# Fitting a nanobody to a Coriobacteriia addiction module antitoxin

How can one binder satisfy greasy side chains, charged groups and bare backbone at once? This site on an addiction module antitoxin from Coriobacteriia poses that problem: its helices mix hydrophobic and polar residues, and beside them runs a strand edge. All structures and binding effects described here are computed, not measured.

Target sequence: MTSGAAKQLQSLDRKTLLLVSELIERLDGCENPCMLPNAKKLQGVKNGWRWRSGTYRVLGTVDGSRITIEVFKIGHRRDVYRGL

Starting nanobody: QVQLQESGGGLVQAGGSLRLSCAASGSLSKILYMGWYRQAPGKEREFVATIFSPRIAAYADSVKGRFTISRDNAKNTVYLQMNSLKPEDTAVYYCAVLLLLPSPENPRYQYWGQGTQVTVSS

Here is the predicted structure of the unmutated complex.
């Protein structure tokens, strides 16, 4: 089951939720999200892109103006080091 | 509080289409996402689709290419267009809304609708 991006948001602390929310707003408001400085094209995935924010990345596919999120990849630096 | 009202479920033959709607009302703070989950008898509730913004959504692999989620921000209403329906899509479909709350200790809360039955006959 791909509980995916929605389930990941339910486990994040407030600071991380704000960062992800700000990234989503920027992607939605940007004319071409693939031109953002934090964007990188994914090898081997048709129309695949990654957007980085701090220790996490949003991976998805771009089809015209629509973005389909495949996963939030959370490099849980805070979880690894505790107390962040 | 937040109220969610689903509609659009029903009985349909395999290959058919249905469109679900869910209207959110009440004390709405910042919406992180709106979406749909489903639960078949004897199974756990599973993710179907979410929409984070008008342009940004996520889908379960089992529904990709067949279902499309969309959102009317003016009405806080989310839609699920379900095409090419299969008997395995039979379930109660639940609307869900995740809100960002101002409290650092409880930064989010997820509301659920009562559910709407979708039955796909072969």
């Amino acid at each position: 089951m791909t509980s995916g991006a929605a389930k990941q948001l339910q486990s994040l602390d407030r600071k991380t939720l704000l960062l992800v929310s700000e990234l989503i707003e920027r992607l939605d408001g940007c004319e071409n999200p693939c031109m953002l400085p934090n964007a990188k094209k994914l090898q081997g995935v048709k129309n695949g892109w990654r957007w980085r924010s701090g220790t996490y990345r949003v991976l998805g596919t771009v089809d015209g103006s629509r973005i389909t999120i495949e996963v939030f990849k959370i490099g849980h630096r805070r979880d690894v080091y505790r107390g962040l | 509080q937040v109220q969610l009202q689903e509609s659009g479920g029903g009985l349909v033959q395999a290959g058919g289409s249905l469109r679900l709607s869910c209207a959110a009302s009440g004390s709405l703070s910042k919406i992180l996402y709106m979406g749909w989950y489903r639960q078949a008898p004897g199974k756990e509730r599973e993710f179907v689709a979410t929409i984070f913004s008008p342009r940004i959504a996520a889908y379960a692999d089992s529904v990709k290419g067949r279902f499309t989620i969309s959102r009317d921000n003016a009405k806080n209403t989310v839609y699920l267009q379900m095409n090419s329906l299969k008997p395995e899509d039979t379930a109660v479909y639940y609307c869900a809304v995740l809100l960002l709350l101002p409290s650092p200790e409880n930064p989010r809360y997820q509301y659920w609708g009562q559910g709407t039955q979708v039955t796909v006959s072969s």

Numbering is sequential along each chain, without an antibody scheme. Substitutions are always in the nanobody, whose binding loops are CDR1, CDR2 and CDR3. Each mutant is built on and compared with the reference, the best design so far.

## CDR2 and neighbouring CDR1

What happens with asparagine in place of Pro54, in CDR2?

Result: Predicted affinity falls sharply, and no reliable pose emerges. Proline only grazes target Asp28 and Arg66, so contacts explain little. Its rigid ring may hold the loop in shape.

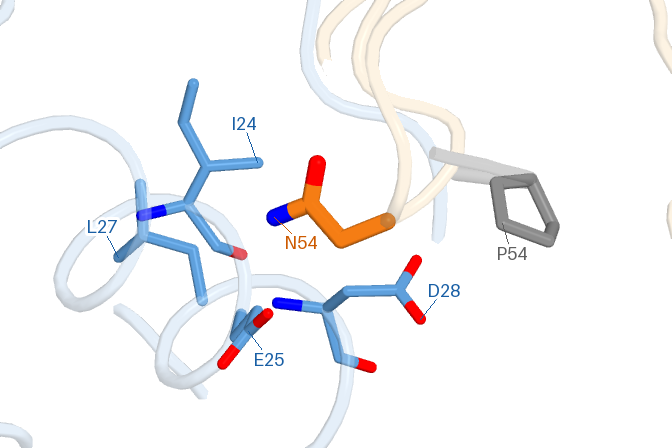
Asparagine in place of Pro54, overlaid on the reference pose near target Ile24 and Asp28, with the old side chain gray, the new orange and target residues blue. Throughout, dashed lines are the polar contacts of just the one model drawn; some don't hold up in repeat predictions, and the text doesn't count them.

How does isoleucine fare in place of Phe52?

Result: The modelled interaction gets much weaker, with no dependable pose. Phenylalanine lies against target Ala5, Leu9, Ile24, Ile69 and Phe72, a hydrophobic patch that a smaller side chain probably cannot span.

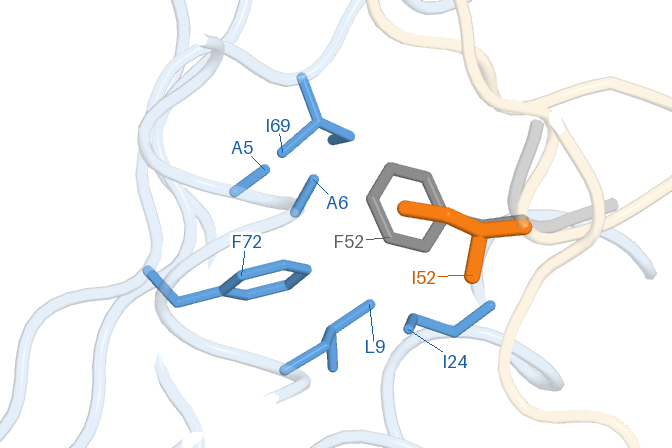
Isoleucine in place of Phe52, with target Leu9, Ile24, Ile69 and Phe72.

And serine in place of Tyr33, in CDR1?

Result: The substitution is predicted to be harmless. Serine gives up tyrosine's packing on target Ala6 and Leu9 and its hydrogen bond to Gln10. Binder Leu98 now reaches Leu9, perhaps compensating.

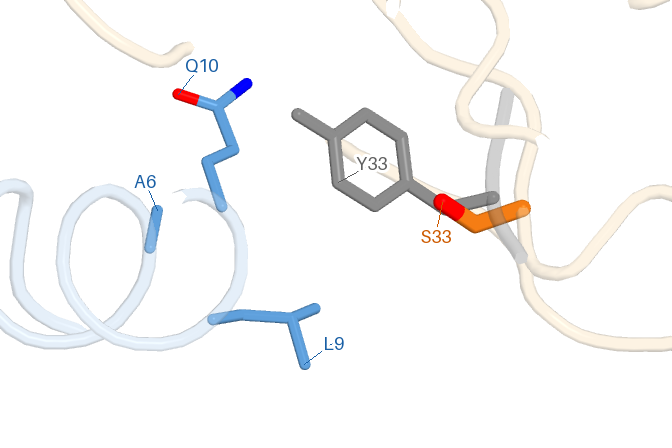
Serine in place of Tyr33, with target Ala6, Leu9 and Gln10.

What does tyrosine do in place of Ala57, in CDR2?

Result: Predicted affinity is about the same. Tyrosine adds contacts with target Thr68 and Glu70, while its backbone pairing moves from Ile67 and Ile69 to Ile69 and Val71. Binder Phe52 loses some packing, possibly cancelling any gain.

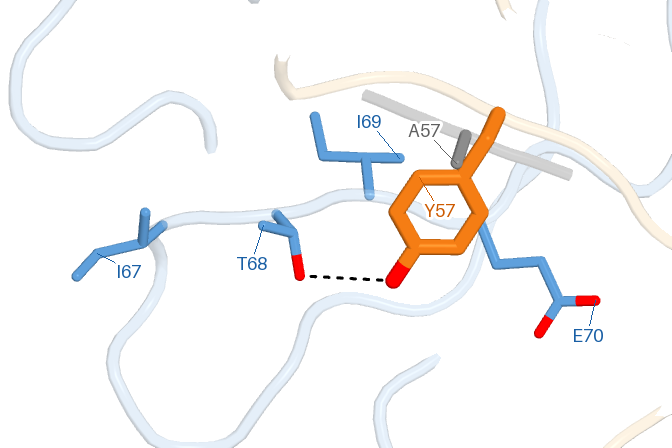
Tyrosine in place of Ala57, beside target Ile67 through Glu70.

What about phenylalanine in place of Ser53?

Result: The predicted effect is neutral. The ring trades serine's hydrogen bond to target Asp28 for packing on Ile24 and Glu25, and binder Lys30 loses its salt bridge to Glu25. The design stays as it started.

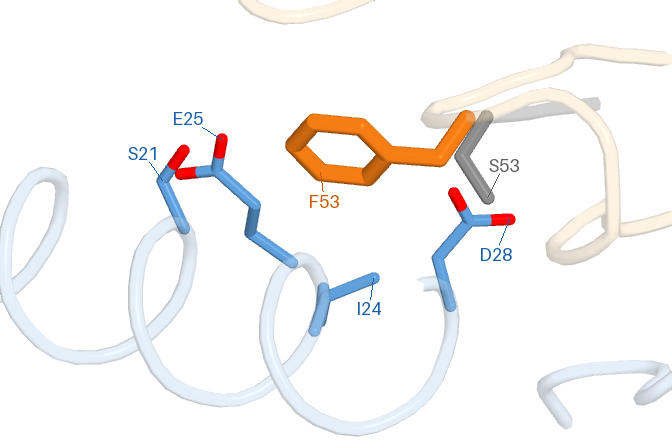
Phenylalanine in place of Ser53, with target Ile24, Glu25 and Asp28.

## CDR2 and CDR3 together

What follows from asparagine in place of Arg55 in CDR2, with alanine in place of Pro104 in CDR3?

Result: Predicted affinity is lower. Asparagine still hydrogen-bonds to target Asp28 but loses arginine's bonds to the backbone of Cys30 and Ser65. Pro104 only brushes target Arg14, making Arg55 the likelier, though unproven, cause.

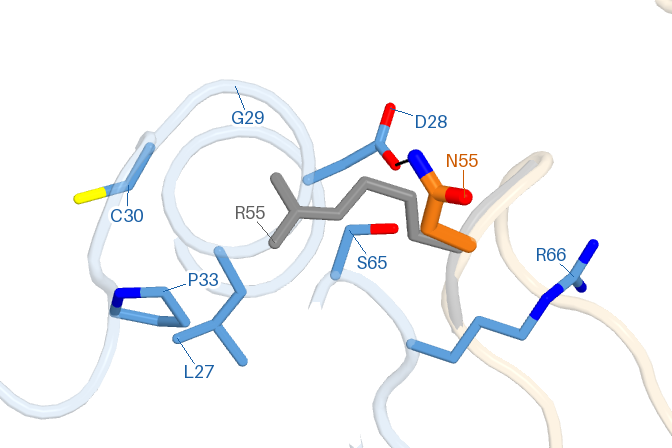
Asparagine in place of Arg55, with target Asp28, Cys30 and Ser65.

How does a mutant fare with leucine in place of Thr50, serine in place of Pro54, asparagine in place of Ile56 and valine in place of Leu101?

Result: The set is predicted to be very harmful and yields no trustworthy pose. Pro54 is gone again, and polar asparagine seems ill suited to Ile56's seat among target Ile24, Leu27, Ile67 and Ile69. Blame cannot be divided.

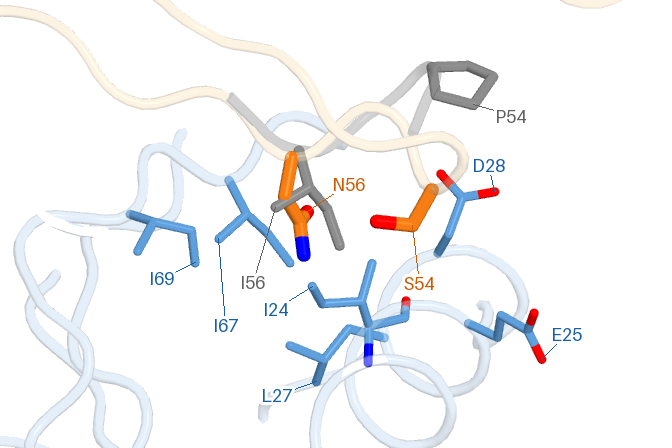
Asparagine in place of Ile56 and serine in place of Pro54, overlaid on the reference pose near target Ile24, Asp28 and Ile69.

What if phenylalanine stands in place of both Ala58 and Leu100?

Result: Predicted affinity falls steeply, and the pose is unresolved. Ala58 rests on target Ile69, and Leu100 on Leu17 and Leu18. Either ring might overcrowd its spot.

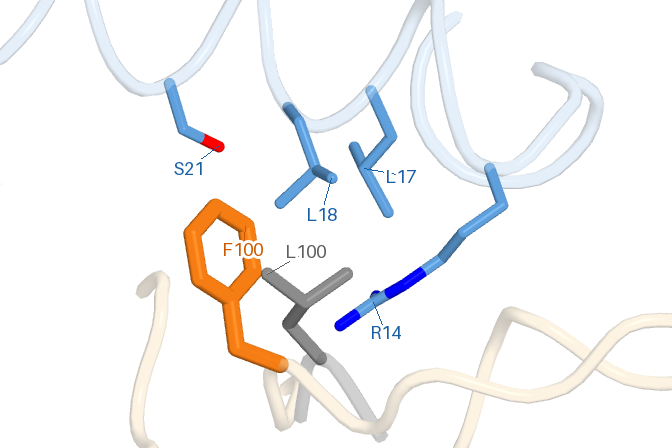
Phenylalanine in place of Leu100, with target Arg14, Leu17 and Leu18.

## The helix face and strand edge

What does lysine do in place of Ser53?

Result: Predicted affinity rises, and this mutant becomes the reference. Serine contacts only target Asp28, whereas lysine lies along Ile24 and Asp28 and forms a salt bridge with Glu25. Since phenylalanine brought no gain, positive charge probably matters on this acidic patch.

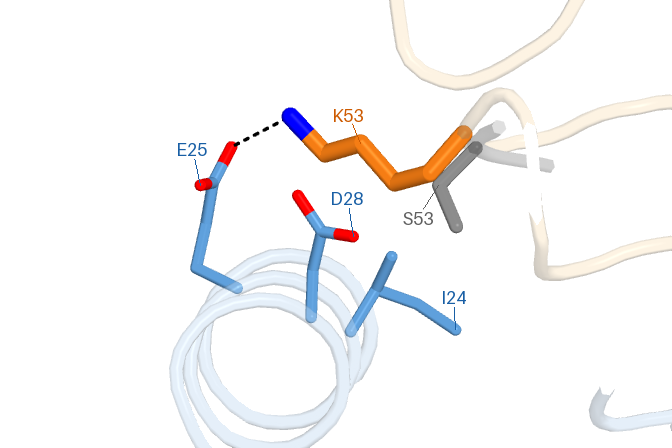
Lysine in place of Ser53, with target Ile24, Glu25 and Asp28.

What about valine in place of Ile56, with glycine in place of Leu101?

Result: The modelled interaction gets stronger, and both substitutions carry forward. Valine keeps most of isoleucine's hydrophobic contacts. Leu101 has no stable partner in the reference, while glycine's backbone hydrogen-bonds to target Arg14, perhaps helped by flexibility. Neither can be credited alone.

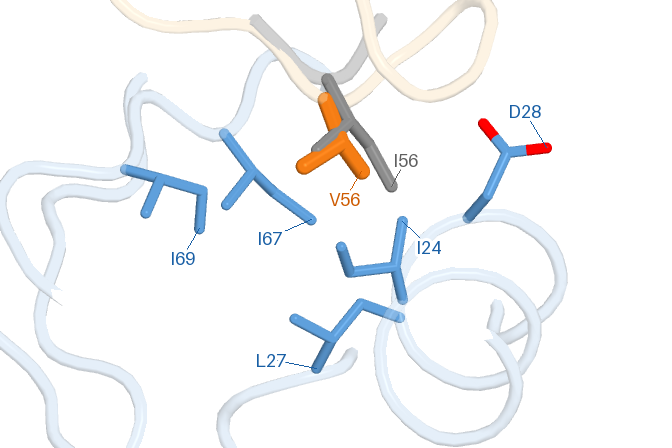
Valine in place of Ile56, with target Ile24, Leu27, Ile67 and Ile69.

How does CDR2 respond to leucine in place of Phe52, serine in place of Lys53, asparagine in place of Arg55 and threonine in place of Ala57?

Result: The predicted effect is strongly negative. Leucine retains only target Ile24 from the hydrophobic patch, serine loses the Glu25 salt bridge, and asparagine misses Cys30 and Ser65. Threonine keeps the strand pairing. Several losses probably add up.

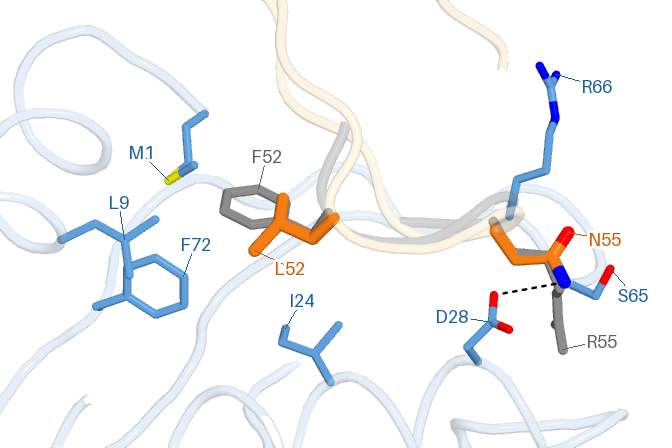
Asparagine in place of Arg55 and leucine in place of Phe52, with target Leu9, Ile24, Asp28 and Ser65.

And serine in place of Ala57?

Result: Predicted affinity holds steady, and alanine stays. Both residues pair with target Ile67 and Ile69 through the backbone, which may explain the tolerance here.

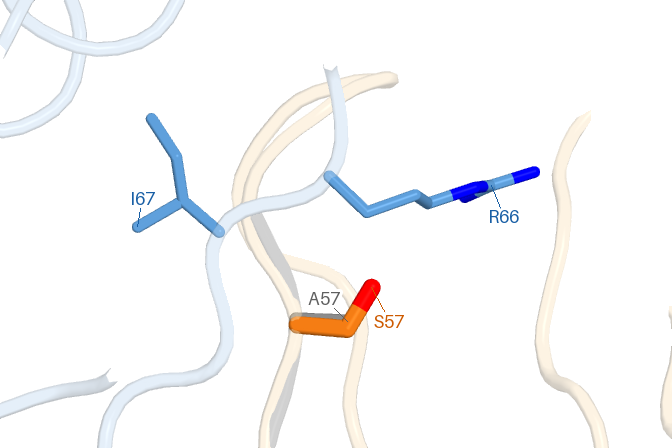
Serine in place of Ala57, with target Arg66 and Ile67.

What happens with proline in place of Tyr59, in CDR2?

Result: The substitution is predicted to be harmless but is not kept. Tyrosine only skims target Ser3 and Thr68. Proline settles against Thr68 while binder Ala58 leaves Ile69, apparently an even trade.

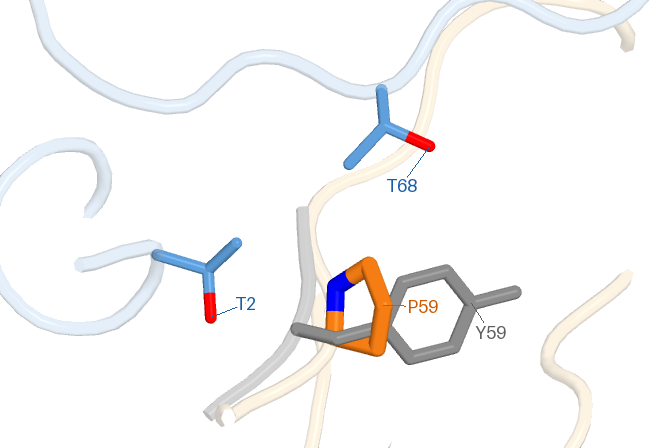
Proline in place of Tyr59, with target Thr2 and Thr68.

## Across the binding loops

What comes of arginine in place of both Tyr33 and Tyr59, isoleucine in place of Leu100 and tyrosine in place of Arg108?

Result: Predicted affinity is higher, making this the reference. Arg59 gains a salt bridge to target Glu70, as binder Lys64 loses one, and pairs with the backbone of target Met1. Arg33 hydrogen-bonds to target Ala6's backbone, and Ile100 keeps target Leu17 and Leu18. Tyr108 gives up some of arginine's hydrogen bonds but adds packing on Leu17. The credit belongs to the group.

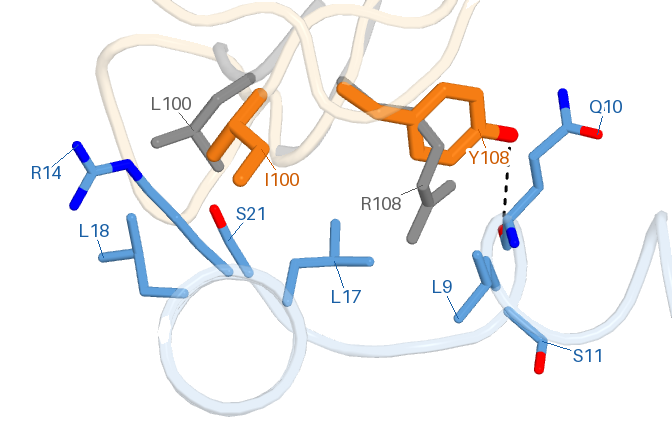
Tyrosine in place of Arg108 and isoleucine in place of Leu100, with target Gln10, Leu17 and Leu18.

How does histidine fare in place of Ile100, in CDR3?

Result: The modelled interaction gets far weaker. Histidine keeps target Leu18 but loses Leu17, the pose shifts, and binder Leu32 leaves target Leu9 and Ser21. These target leucines seem to favor an aliphatic partner over a ring.

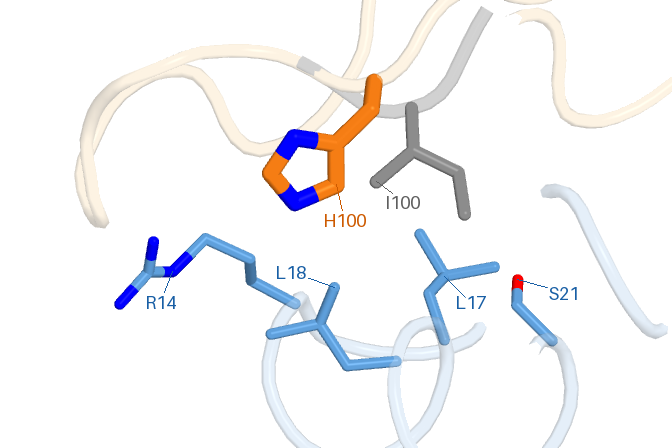
Histidine in place of Ile100, with target Leu17 and Leu18.

What about tyrosine in place of Arg33, with asparagine in place of Arg55?

Result: Predicted affinity falls a long way. Tyrosine packs on target Ala6 and Leu9 but lacks arginine's hydrogen bond, and asparagine again misses Cys30 and Ser65. Every mutant carrying Asn55 fares worse, although none isolates it.

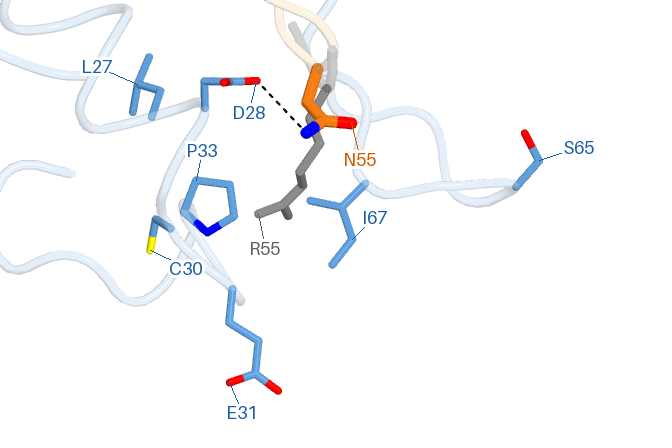
Asparagine in place of Arg55, with target Asp28, Cys30 and Ser65.

What does serine do in place of Lys53?

Result: The predicted effect is negative. Serine hydrogen-bonds to target Asp28 but abandons Ile24 and Glu25. Lysine shows no salt bridge in this reference, so its reach and general attraction to the acidic patch may both count.

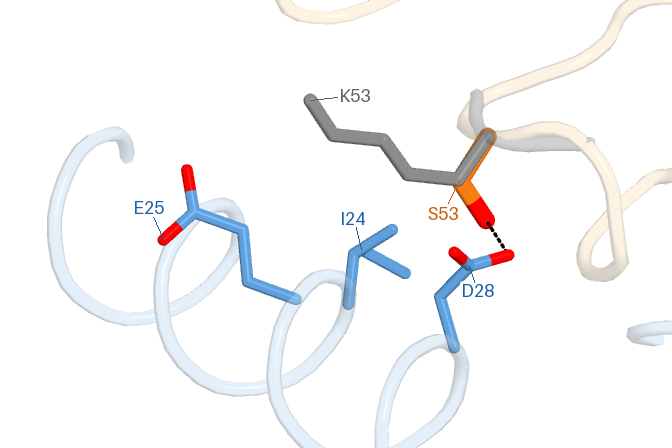
Serine in place of Lys53, with target Ile24, Glu25 and Asp28.

## What the target wants

The best design carries Arg33, Lys53, Val56, Arg59, Ile100, Gly101 and Tyr108. Its predicted affinity is far higher than the starting nanobody's, and its interface is modelled with confidence.

Final nanobody: QVQLQESGGGLVQAGGSLRLSCAASGSLSKILRMGWYRQAPGKEREFVATIFKPRVAARADSVKGRFTISRDNAKNTVYLQMNSLKPEDTAVYYCAVLLIGPSPENPYYQYWGQGTQVTVSS

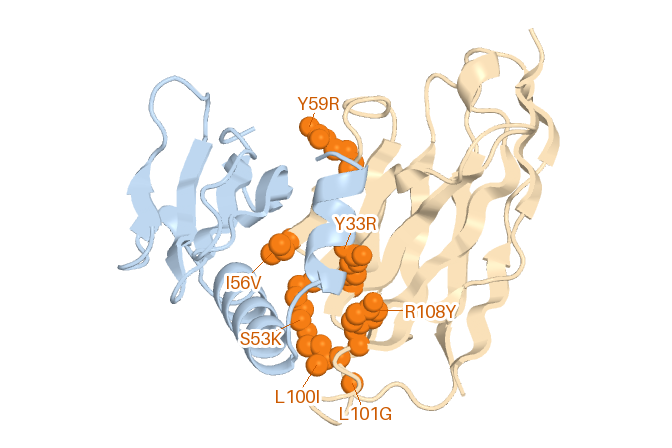
The final complex, with the target pale blue, the nanobody pale orange and side chains that differ from the start as orange spheres.

The predictions favor an interface centred on CDR2. Binder Phe52 covers the hydrophobic patch, a branched aliphatic residue at 56 sits beside it, and proline at 54 probably shapes the loop. Long, positive side chains suit 53 and apparently 55, facing target Glu25, Asp28 and nearby backbone. Position 57 pairs with the target strand and tolerates varied side chains. In CDR3, leucine or isoleucine at 100 suits target Leu17 and Leu18.

Arg33, Arg59, Gly101 and Tyr108 are supported only in combination. The predictions argue against shrinking Phe52, replacing Pro54, putting short polar residues at 53 or 55, and placing a ring at 100.